A tyrosine on a short helix is the landmark of this site on MutT from Bacillales, a member of the Nudix hydrolase family. Nearby lie strands bearing a tryptophan and a second tyrosine, and a loop with acidic side chains. The binder is a nanobody, and both chains are numbered sequentially, without an antibody numbering scheme. Every structure and every change in binding described here is computed, not measured.

Target: MEEWRGAAGVCINEKSELLMVLQGAPDERRTWSVPSGGKELNETFEDCCMREIEEETGYKTEIIKKMKVKKRKYEEYNISAEVHYFLVKIIGGTRSIQDPDQLIHGIAWKNVQEIKELELSFPEDREFLIECIMK

Starting nanobody: QVQLVESGGGLVQPGGSLRLSCVDSRSSNRLLVWNWYRQAPGKERELVAALTNLGTTIYADSVKGRFTISRDNAKNTVYLQMRDLKPEDTAVYYCNLEDLLPEQETPWGQGTQVTVSS

The two are predicted to dock like this:
């Protein structure tokens, strides 16, 4: 079984807002998620998380701790996916989208009330993300 | 609207070969599936072949050993090489790009007609 591996970053500011990106290919429905992406061969999950955040938002971050691992199987393709979520903090950089795949169309800080109603790329994460903000 | 554009169809005699092409959007490190479907008149659209960006391939039983799906990452082009074509392969062929994380796929394009007749 082939395995896809990725990482996602949970970044919360002092106003209890979550760093999110608006994503979607051209003409696809655009939805919100935390910055995330696939792991490259020669990097750790932590490196993947920090790289994806920088590519999608321009912010440089450091890992605070691992939050969870999300797994899913796609039996028709004989593949599985594994995504590691990390709590991070911003240590530098400036807001910028440098996404070579042209999938990221916005960056925003979202509060709990907004997250309850946002159209999420991964709706199964909604409760988890709200819990992260409220601690 | 970003739909994939299919090309390479035509009229061919039984036993002949064709290679279909489909230029997709830029690849990403998401979990992706490139699909070829076909639809004959009065029938439902059916999966012919699929290729994941992990290298996994799937073929319909009716085309195994005759069709090969591949992708040239440098050209962002997915191919369906069809050999030993039969009249039952006559259909409009469609490609699409499916993202499994998040679950999204490109809309259907115009397709490309393949006609196998003597």
């Amino acid at each position: 079984m082939e395995e896809w591996r990725g990482a996602a970053g949970v970044c919360i500011n002092e106003k209890s807002e979550l760093l999110m990106v608006l994503q979607g290919a051209p003409d696809e429905r655009r939805t919100w998620s935390v910055p995330s992406g696939g792991k490259e061969l020669n990097e750790t999950f932590e490196d993947c998380c920090m790289r994806e955040i920088e590519e999608e938002t321009g912010y440089k971050t450091e890992i605070i701790k691992k939050m969870k691992v999300k797994k899913r199987k796609y039996e028709e393709y004989n593949i599985s996916a594994e995504v590691h979520y990390f709590l991070v903090k911003i240590i530098g950089g400036t807001r910028s989208i440098q996404d070579p795949d042209q999938l990221i169309h916005g960056i925003a800080w979202k509060n709990v009330q907004e997250i309850k109603e946002l159209e999420l790329s991964f709706p199964e994460d909604r409760e988890f993300l709200i819990e992260c903000i409220m601690k | 609207q970003v739909q994939l554009v299919e090309s390479g169809g035509g009229l061919v005699q039984p036993g002949g070969s064709l290679r279909l092409s489909c230029v997709d959007s830029r690849s990403s490190n998401r979990l992706l599936v490139w699909n070829w479907y076909r639809q004959a008149p009065g029938k439902e659209r059916e999966l012919v072949a699929a290729l994941t960006n992990l290298g996994t391939t799937i073929y319909a039983d009716s085309v195994k050993g005759r069709f090969t799906i591949s992708r040239d990452n440098a050209k962002n082009t997915v191919y369906l090489q069809m050999r030993d074509l039969k009249p039952e392969d006559t259909a409009v062929y469609y490609c699409n790009l499916e993202d499994l994380l998040p679950e999204q796929e490109t809309p259907w394009g115009q397709g490309t007609q393949v006609t196998v007749s003597s």

In the starting model, side chains from all three binder CDRs gather around that landmark, the target's Tyr77. Each mutant is compared with the parent sequence, meaning the best design up to that point.

Modeling suggests that, upon L31H+E98D, the binder loses much of its affinity. In the parent, Leu31 of CDR1 nestles against the target's Trp4, Tyr74 and Ile79, while Glu98 of CDR3 hydrogen-bonds to Tyr77. The mutant cannot be placed reliably, so its contacts are unknown. Histidine may be too polar for that patch, or aspartate too short to reach, and the pair cannot tell us which.

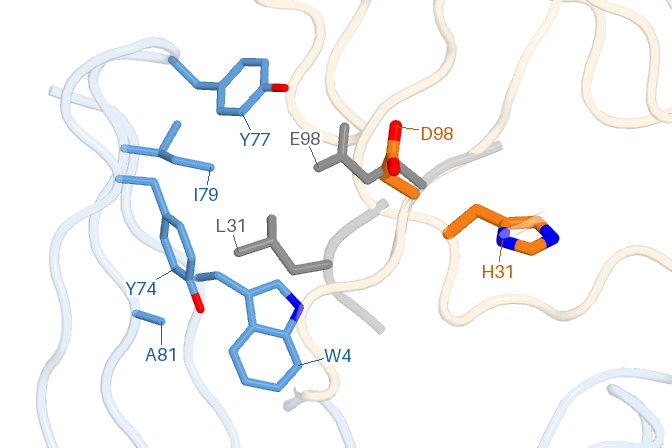
L31H+E98D laid onto the parent's pose, with old side chains gray, new ones orange, and the target's Trp4, Tyr74, Tyr77 and Ile79 blue. These views use one predicted model apiece and draw its polar contacts as dashes; only those that persist from model to model count as bonds in the text.

In the model, T52V leaves the binder about as sticky as before. Valine resembles threonine with a methyl in place of the hydroxyl. At this CDR2 position it keeps the contact with the target's Tyr77 and adds Ile79, but the snugger fit brings no clear benefit, and the parent stays.

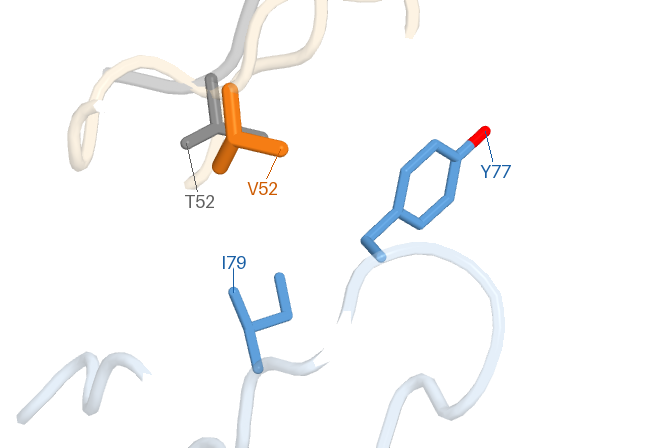
T52V beside the target's Tyr77 and Ile79.

Carrying I58K, the binder is predicted to bind like the parent sequence. Ile58 in CDR2 leans on the target's Tyr77, whereas lysine only grazes Glu76, forming no salt bridge. This part of Tyr77's surroundings therefore seems dispensable. The swap is not kept.

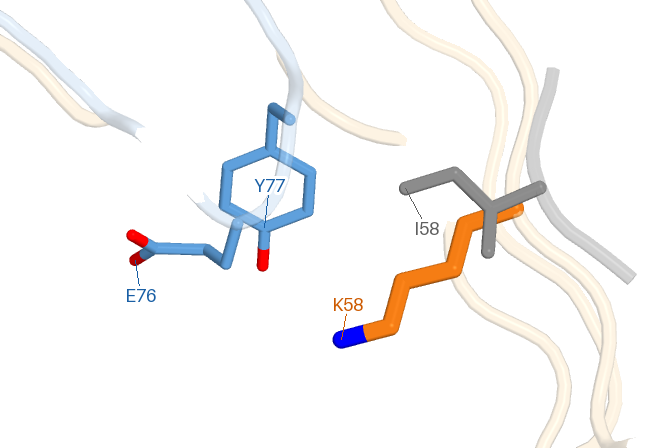
I58K with the target's Glu76 and Tyr77.

With L54E+E98I, the modeled affinity falls. Leu54 of CDR2 lies against the target's Glu2, Trp4 and Ile79; glutamate keeps only Glu2, bringing two negative charges together. Isoleucine at 98 cannot hydrogen-bond to Tyr77 and hardly reaches it. The binder's Asn29 also lets go of the target's Trp4 and Gly38. Either swap could account for the loss.

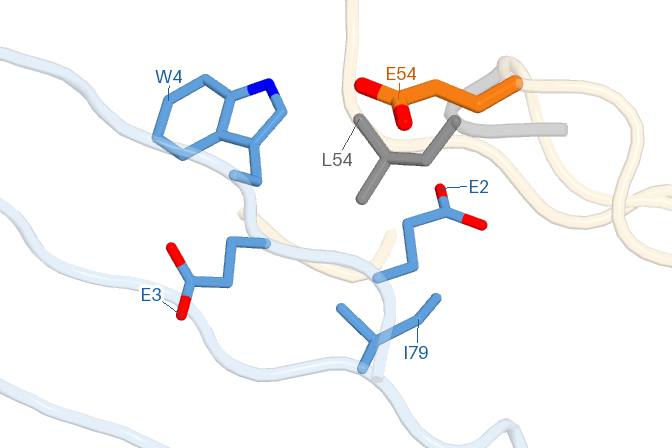
L54E near the target's Glu2, Trp4 and Ile79.

N35G makes the binder neither more nor less sticky in the prediction. Asn35 only brushes the target's Tyr77 in this parent, so glycine, which makes no lasting contact, has little to give up. The parent is unchanged.

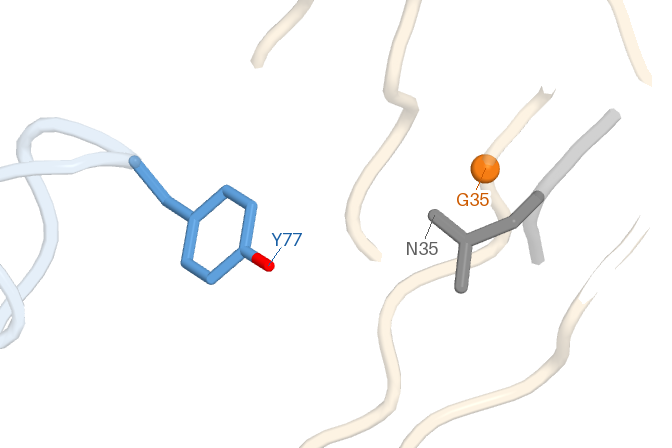
N35G next to the target's Tyr77.

Carrying T52V+P102R, the binder is expected to bind better than the parent sequence. Val52 touches the target's Tyr77, as threonine does. In CDR3, Arg102 retains proline's contacts with the target's Ser121 and Phe122 and adds a hydrogen bond to Gln23. Arginine's long stem can lie along a ring while its tip reaches a polar partner. Since T52V alone changes little, P102R is the likelier source of the gain. Both swaps go forward.

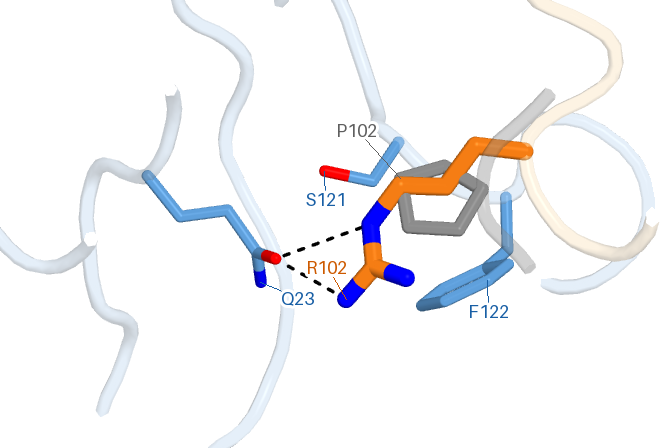
P102R among the target's Gln23, Ser121 and Phe122.

Modeling suggests that, upon Q104R, the binder gains affinity. In this parent, Gln104 of CDR3 simply rests against the target's Arg29. Arginine forms a salt bridge with Glu28 and hydrogen-bonds to Thr31 and the backbone of Arg29. These links apparently outweigh having Arg29's positive charge close by. This mutant becomes the parent sequence.

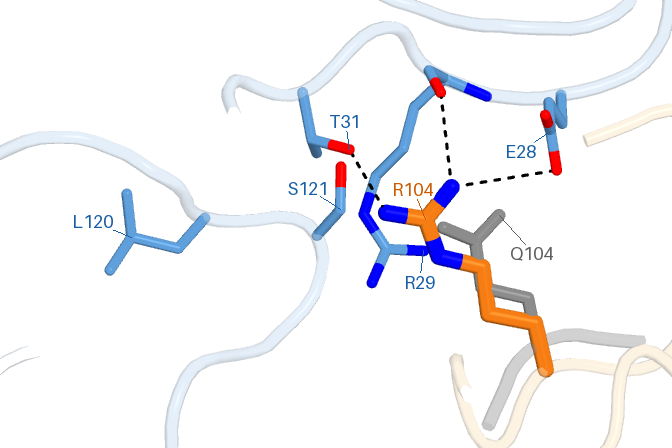
Q104R with the target's Glu28, Arg29 and Thr31.

V33P+L100M renders the modeled binder far less sticky. The parent's Val33 touches the target's Tyr77, and Leu100 lies against both Tyr74 and Tyr77, with its backbone hydrogen-bonded to Tyr74. No dependable pose emerges for the mutant. Proline could distort the strand leaving CDR1, and flexible methionine could fit the rings less well, but neither effect is isolated.

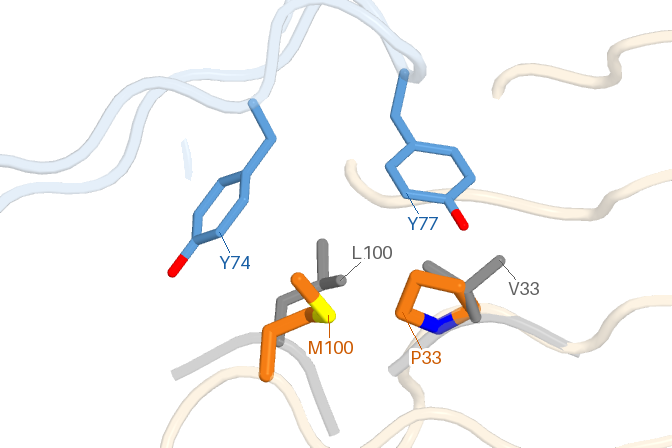
V33P+L100M laid onto the parent's pose, by the target's Tyr74 and Tyr77.

Carrying R102G, the binder is predicted to bind far worse than the parent sequence. Arginine's hydrogen bond to the target's Gln23 disappears, and glycine only skims Ser121 and Phe122. Glycine may also loosen CDR3. Taken with the earlier proline, this suggests that the position benefits from bulk against Phe122, and further from a tip that can hydrogen-bond.

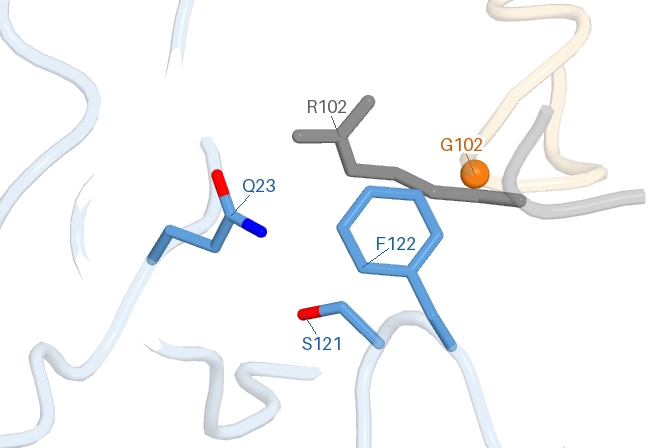
R102G with the target's Gln23, Ser121 and Phe122.

Upon T106D, the computed affinity drops. Thr106 in CDR3 makes only glancing contact with the target's Asp27, and aspartate makes no steady contact at all. Elsewhere, the binder's Arg26 loses its salt bridges to Asp27 and Glu28. The lost direct contact explains little, but extra negative charge near this acidic loop is a plausible cause.

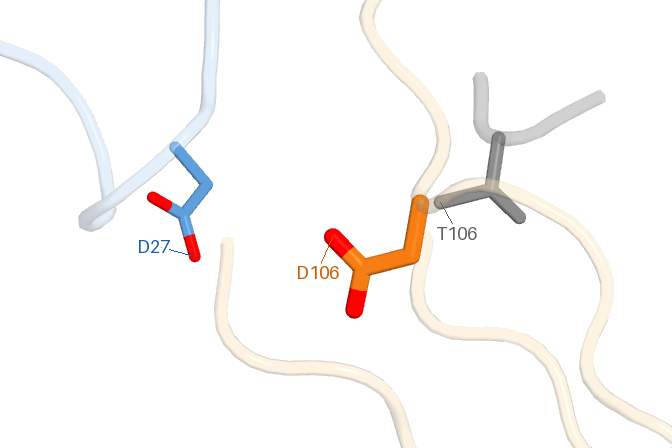
T106D near the target's Asp27.

In the model, L31G+L100N leaves the binder much less sticky. Glycine removes the side chain that meets the target's Trp4, Tyr74 and Ile79, and asparagine offers a polar amide where leucine meets Tyr74 and Tyr77. The mutant has no trustworthy pose. Losing hydrophobic surface is a reasonable explanation, though the cost cannot be divided between the swaps.

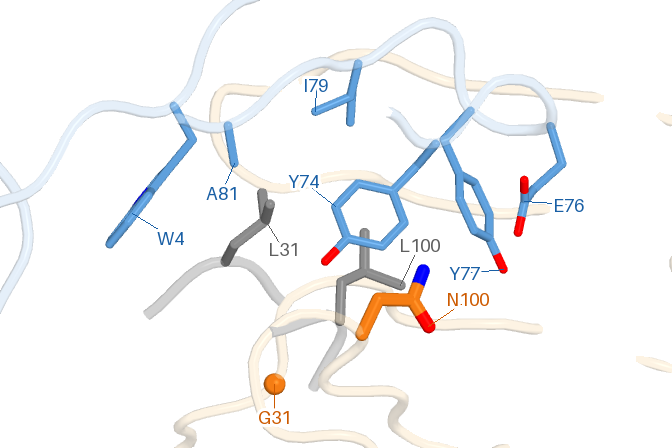
L31G+L100N laid onto the parent's pose, with the target's Trp4, Tyr74, Tyr77 and Ile79.

Carrying S28L+L101D, the binder is expected to bind worse than the parent sequence. Ser28 in CDR1 touches the target's Asp101, a contact that leucine trades for a faint one with Trp4. The binder's Leu101 sits against Trp4, whereas aspartate sits against Phe122 instead. A carboxylate among aromatic rings is probably costly, but S28L may contribute too.

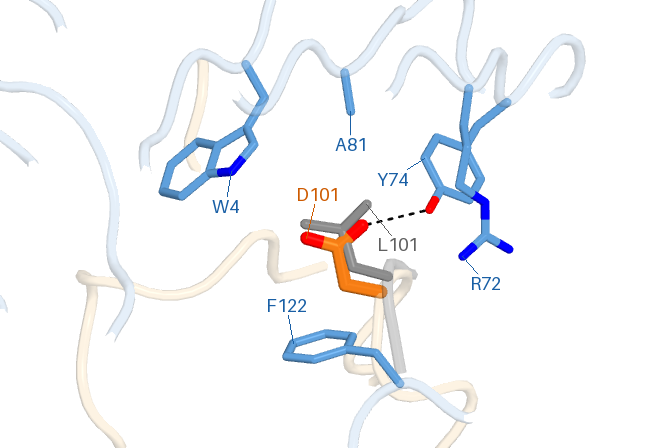
L101D with the target's Trp4, Tyr74 and Phe122.

Modeling suggests that, upon L31Q+L100F, affinity falls sharply. The leucines that cover the target's Trp4, Tyr74, Tyr77 and Ile79 are again replaced together, and the prediction settles on no reliable arrangement. Phenylalanine is hydrophobic but may be too bulky, while glutamine brings polarity to a greasy patch. Either could be responsible.

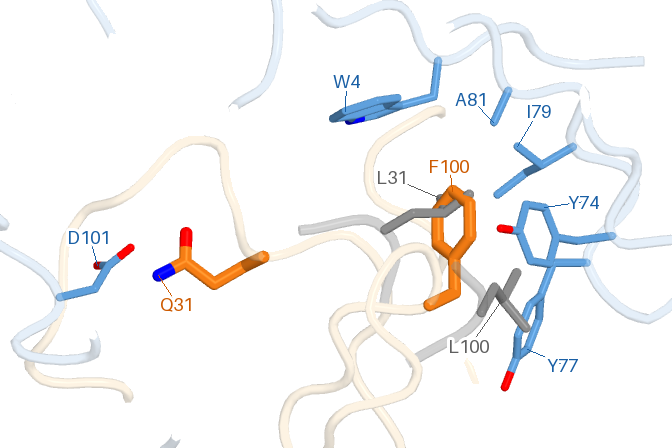
L31Q+L100F laid onto the parent's pose, near the target's Trp4, Tyr74, Tyr77 and Ile79.

R30Y+G55R renders the binder stickier in the prediction. Arg30 in CDR1 hydrogen-bonds to the target's Gln23, pairs with Glu28 and touches Leu103. Tyrosine gives up the last two but hydrogen-bonds to Gln23 and Ser36, laying its ring against them and Phe122. In CDR2, Gly55 scarcely reaches the target's Glu2, whereas arginine lies along it and forms a salt bridge. The binder's Asn29 also rearranges its hydrogen bonds. Both swaps look useful, their shares are unknown, and both enter the parent sequence.

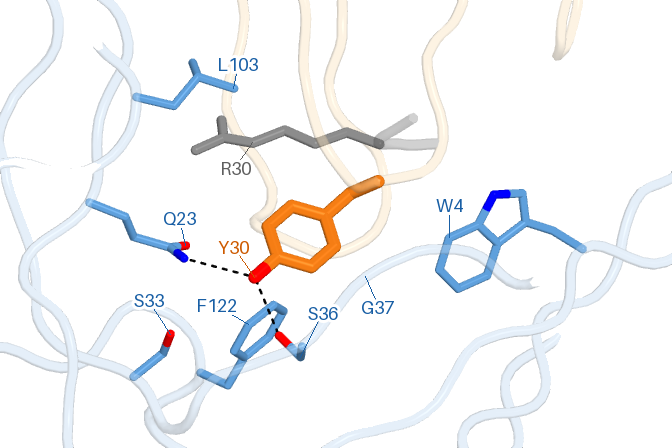
R30Y among the target's Gln23, Ser36, Leu103 and Phe122.

Carrying L101Y+R104L, the binder is predicted to bind far worse than the parent sequence. Tyrosine at 101 still meets the target's Trp4 and Phe122 and adds Val83, but loses Tyr74 and a backbone hydrogen bond to Arg72. Leucine at 104 forfeits the salt bridge to Glu28 and the hydrogen bonds to Arg29 and Thr31. The whole pose shifts, and the binder's Tyr30 loses its hydrogen bond to Gln23. Removing arginine probably hurts, given Q104R, though the larger ring may also crowd the interface.

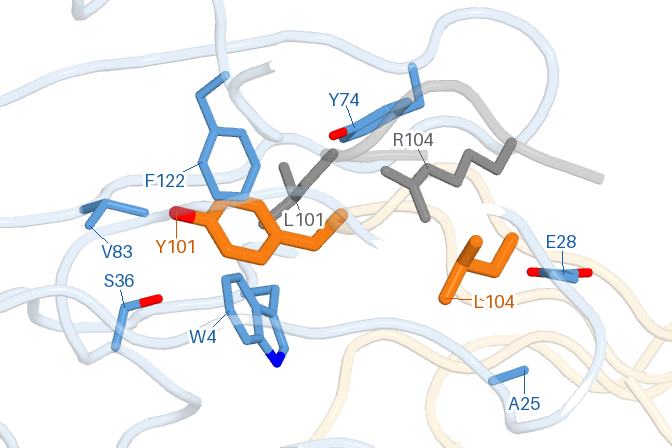
L101Y+R104L with the target's Trp4, Glu28, Tyr74, Val83 and Phe122.

Upon V33K, the binder loses modeled affinity. Lysine touches the target's Tyr77 just as valine does, so the direct contact does not explain the result. The binder's nearby Asn35 loses a hydrogen bond to Tyr77, however, and Gln1 and Asn29 lose theirs to Asp27 and Glu56. A long, charged side chain may unsettle the fit around the ring.

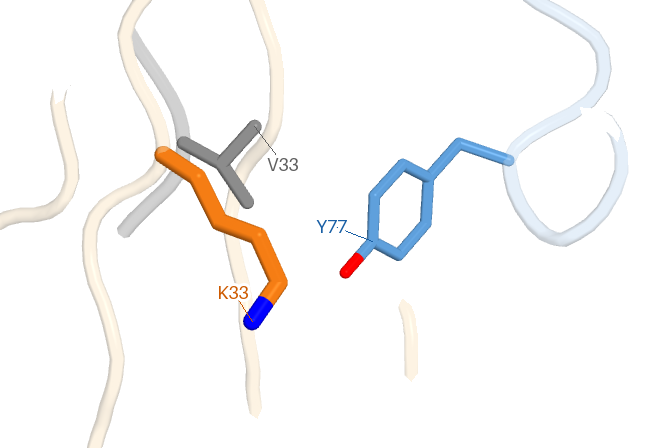
V33K beside the target's Tyr77.

The best design overall carries R30Y+T52V+G55R+P102R+Q104R. It is predicted to bind far better than the starting nanobody, and its interface is modeled with confidence.

Final nanobody: QVQLVESGGGLVQPGGSLRLSCVDSRSSNYLLVWNWYRQAPGKERELVAALVNLRTTIYADSVKGRFTISRDNAKNTVYLQMRDLKPEDTAVYYCNLEDLLRERETPWGQGTQVTVSS

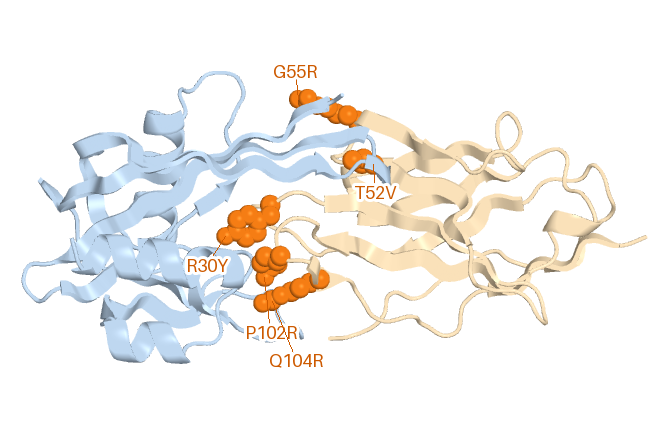
The final complex, with the target pale blue, the binder pale orange, and side chains that differ from the start as orange spheres.

The predictions favor a binder that covers the target's Trp4, Tyr74, Tyr77, Ile79 and Phe122 with compact hydrophobic side chains. Leucines at 31, 100 and 101 and valine at 33 do this, while Glu98 hydrogen-bonds to Tyr77. Every mutant altering these positions fares worse, although only position 33 is tested alone. Positions 35, 52 and 58 tolerate the swaps tried there.

Around that core, the predictions favor long side chains that reach polar partners. The clearest cases are Arg104, facing the target's Glu28 and Thr31, and Arg102, which lies on Ser121 and Phe122 and also pairs with Glu28 in the final model. Tyr30 against the target's Gln23 and Ser36 and Arg55 against its Glu2 are supported as a pair. Positive charge seems useful where it meets an acid, and lysines beside Tyr77 bring no benefit. The models argue against stripping the side chain from position 102, adding negative charge near the target's Asp27 or, less certainly, Glu2, and putting polar or charged groups in place of the core's leucines and valine.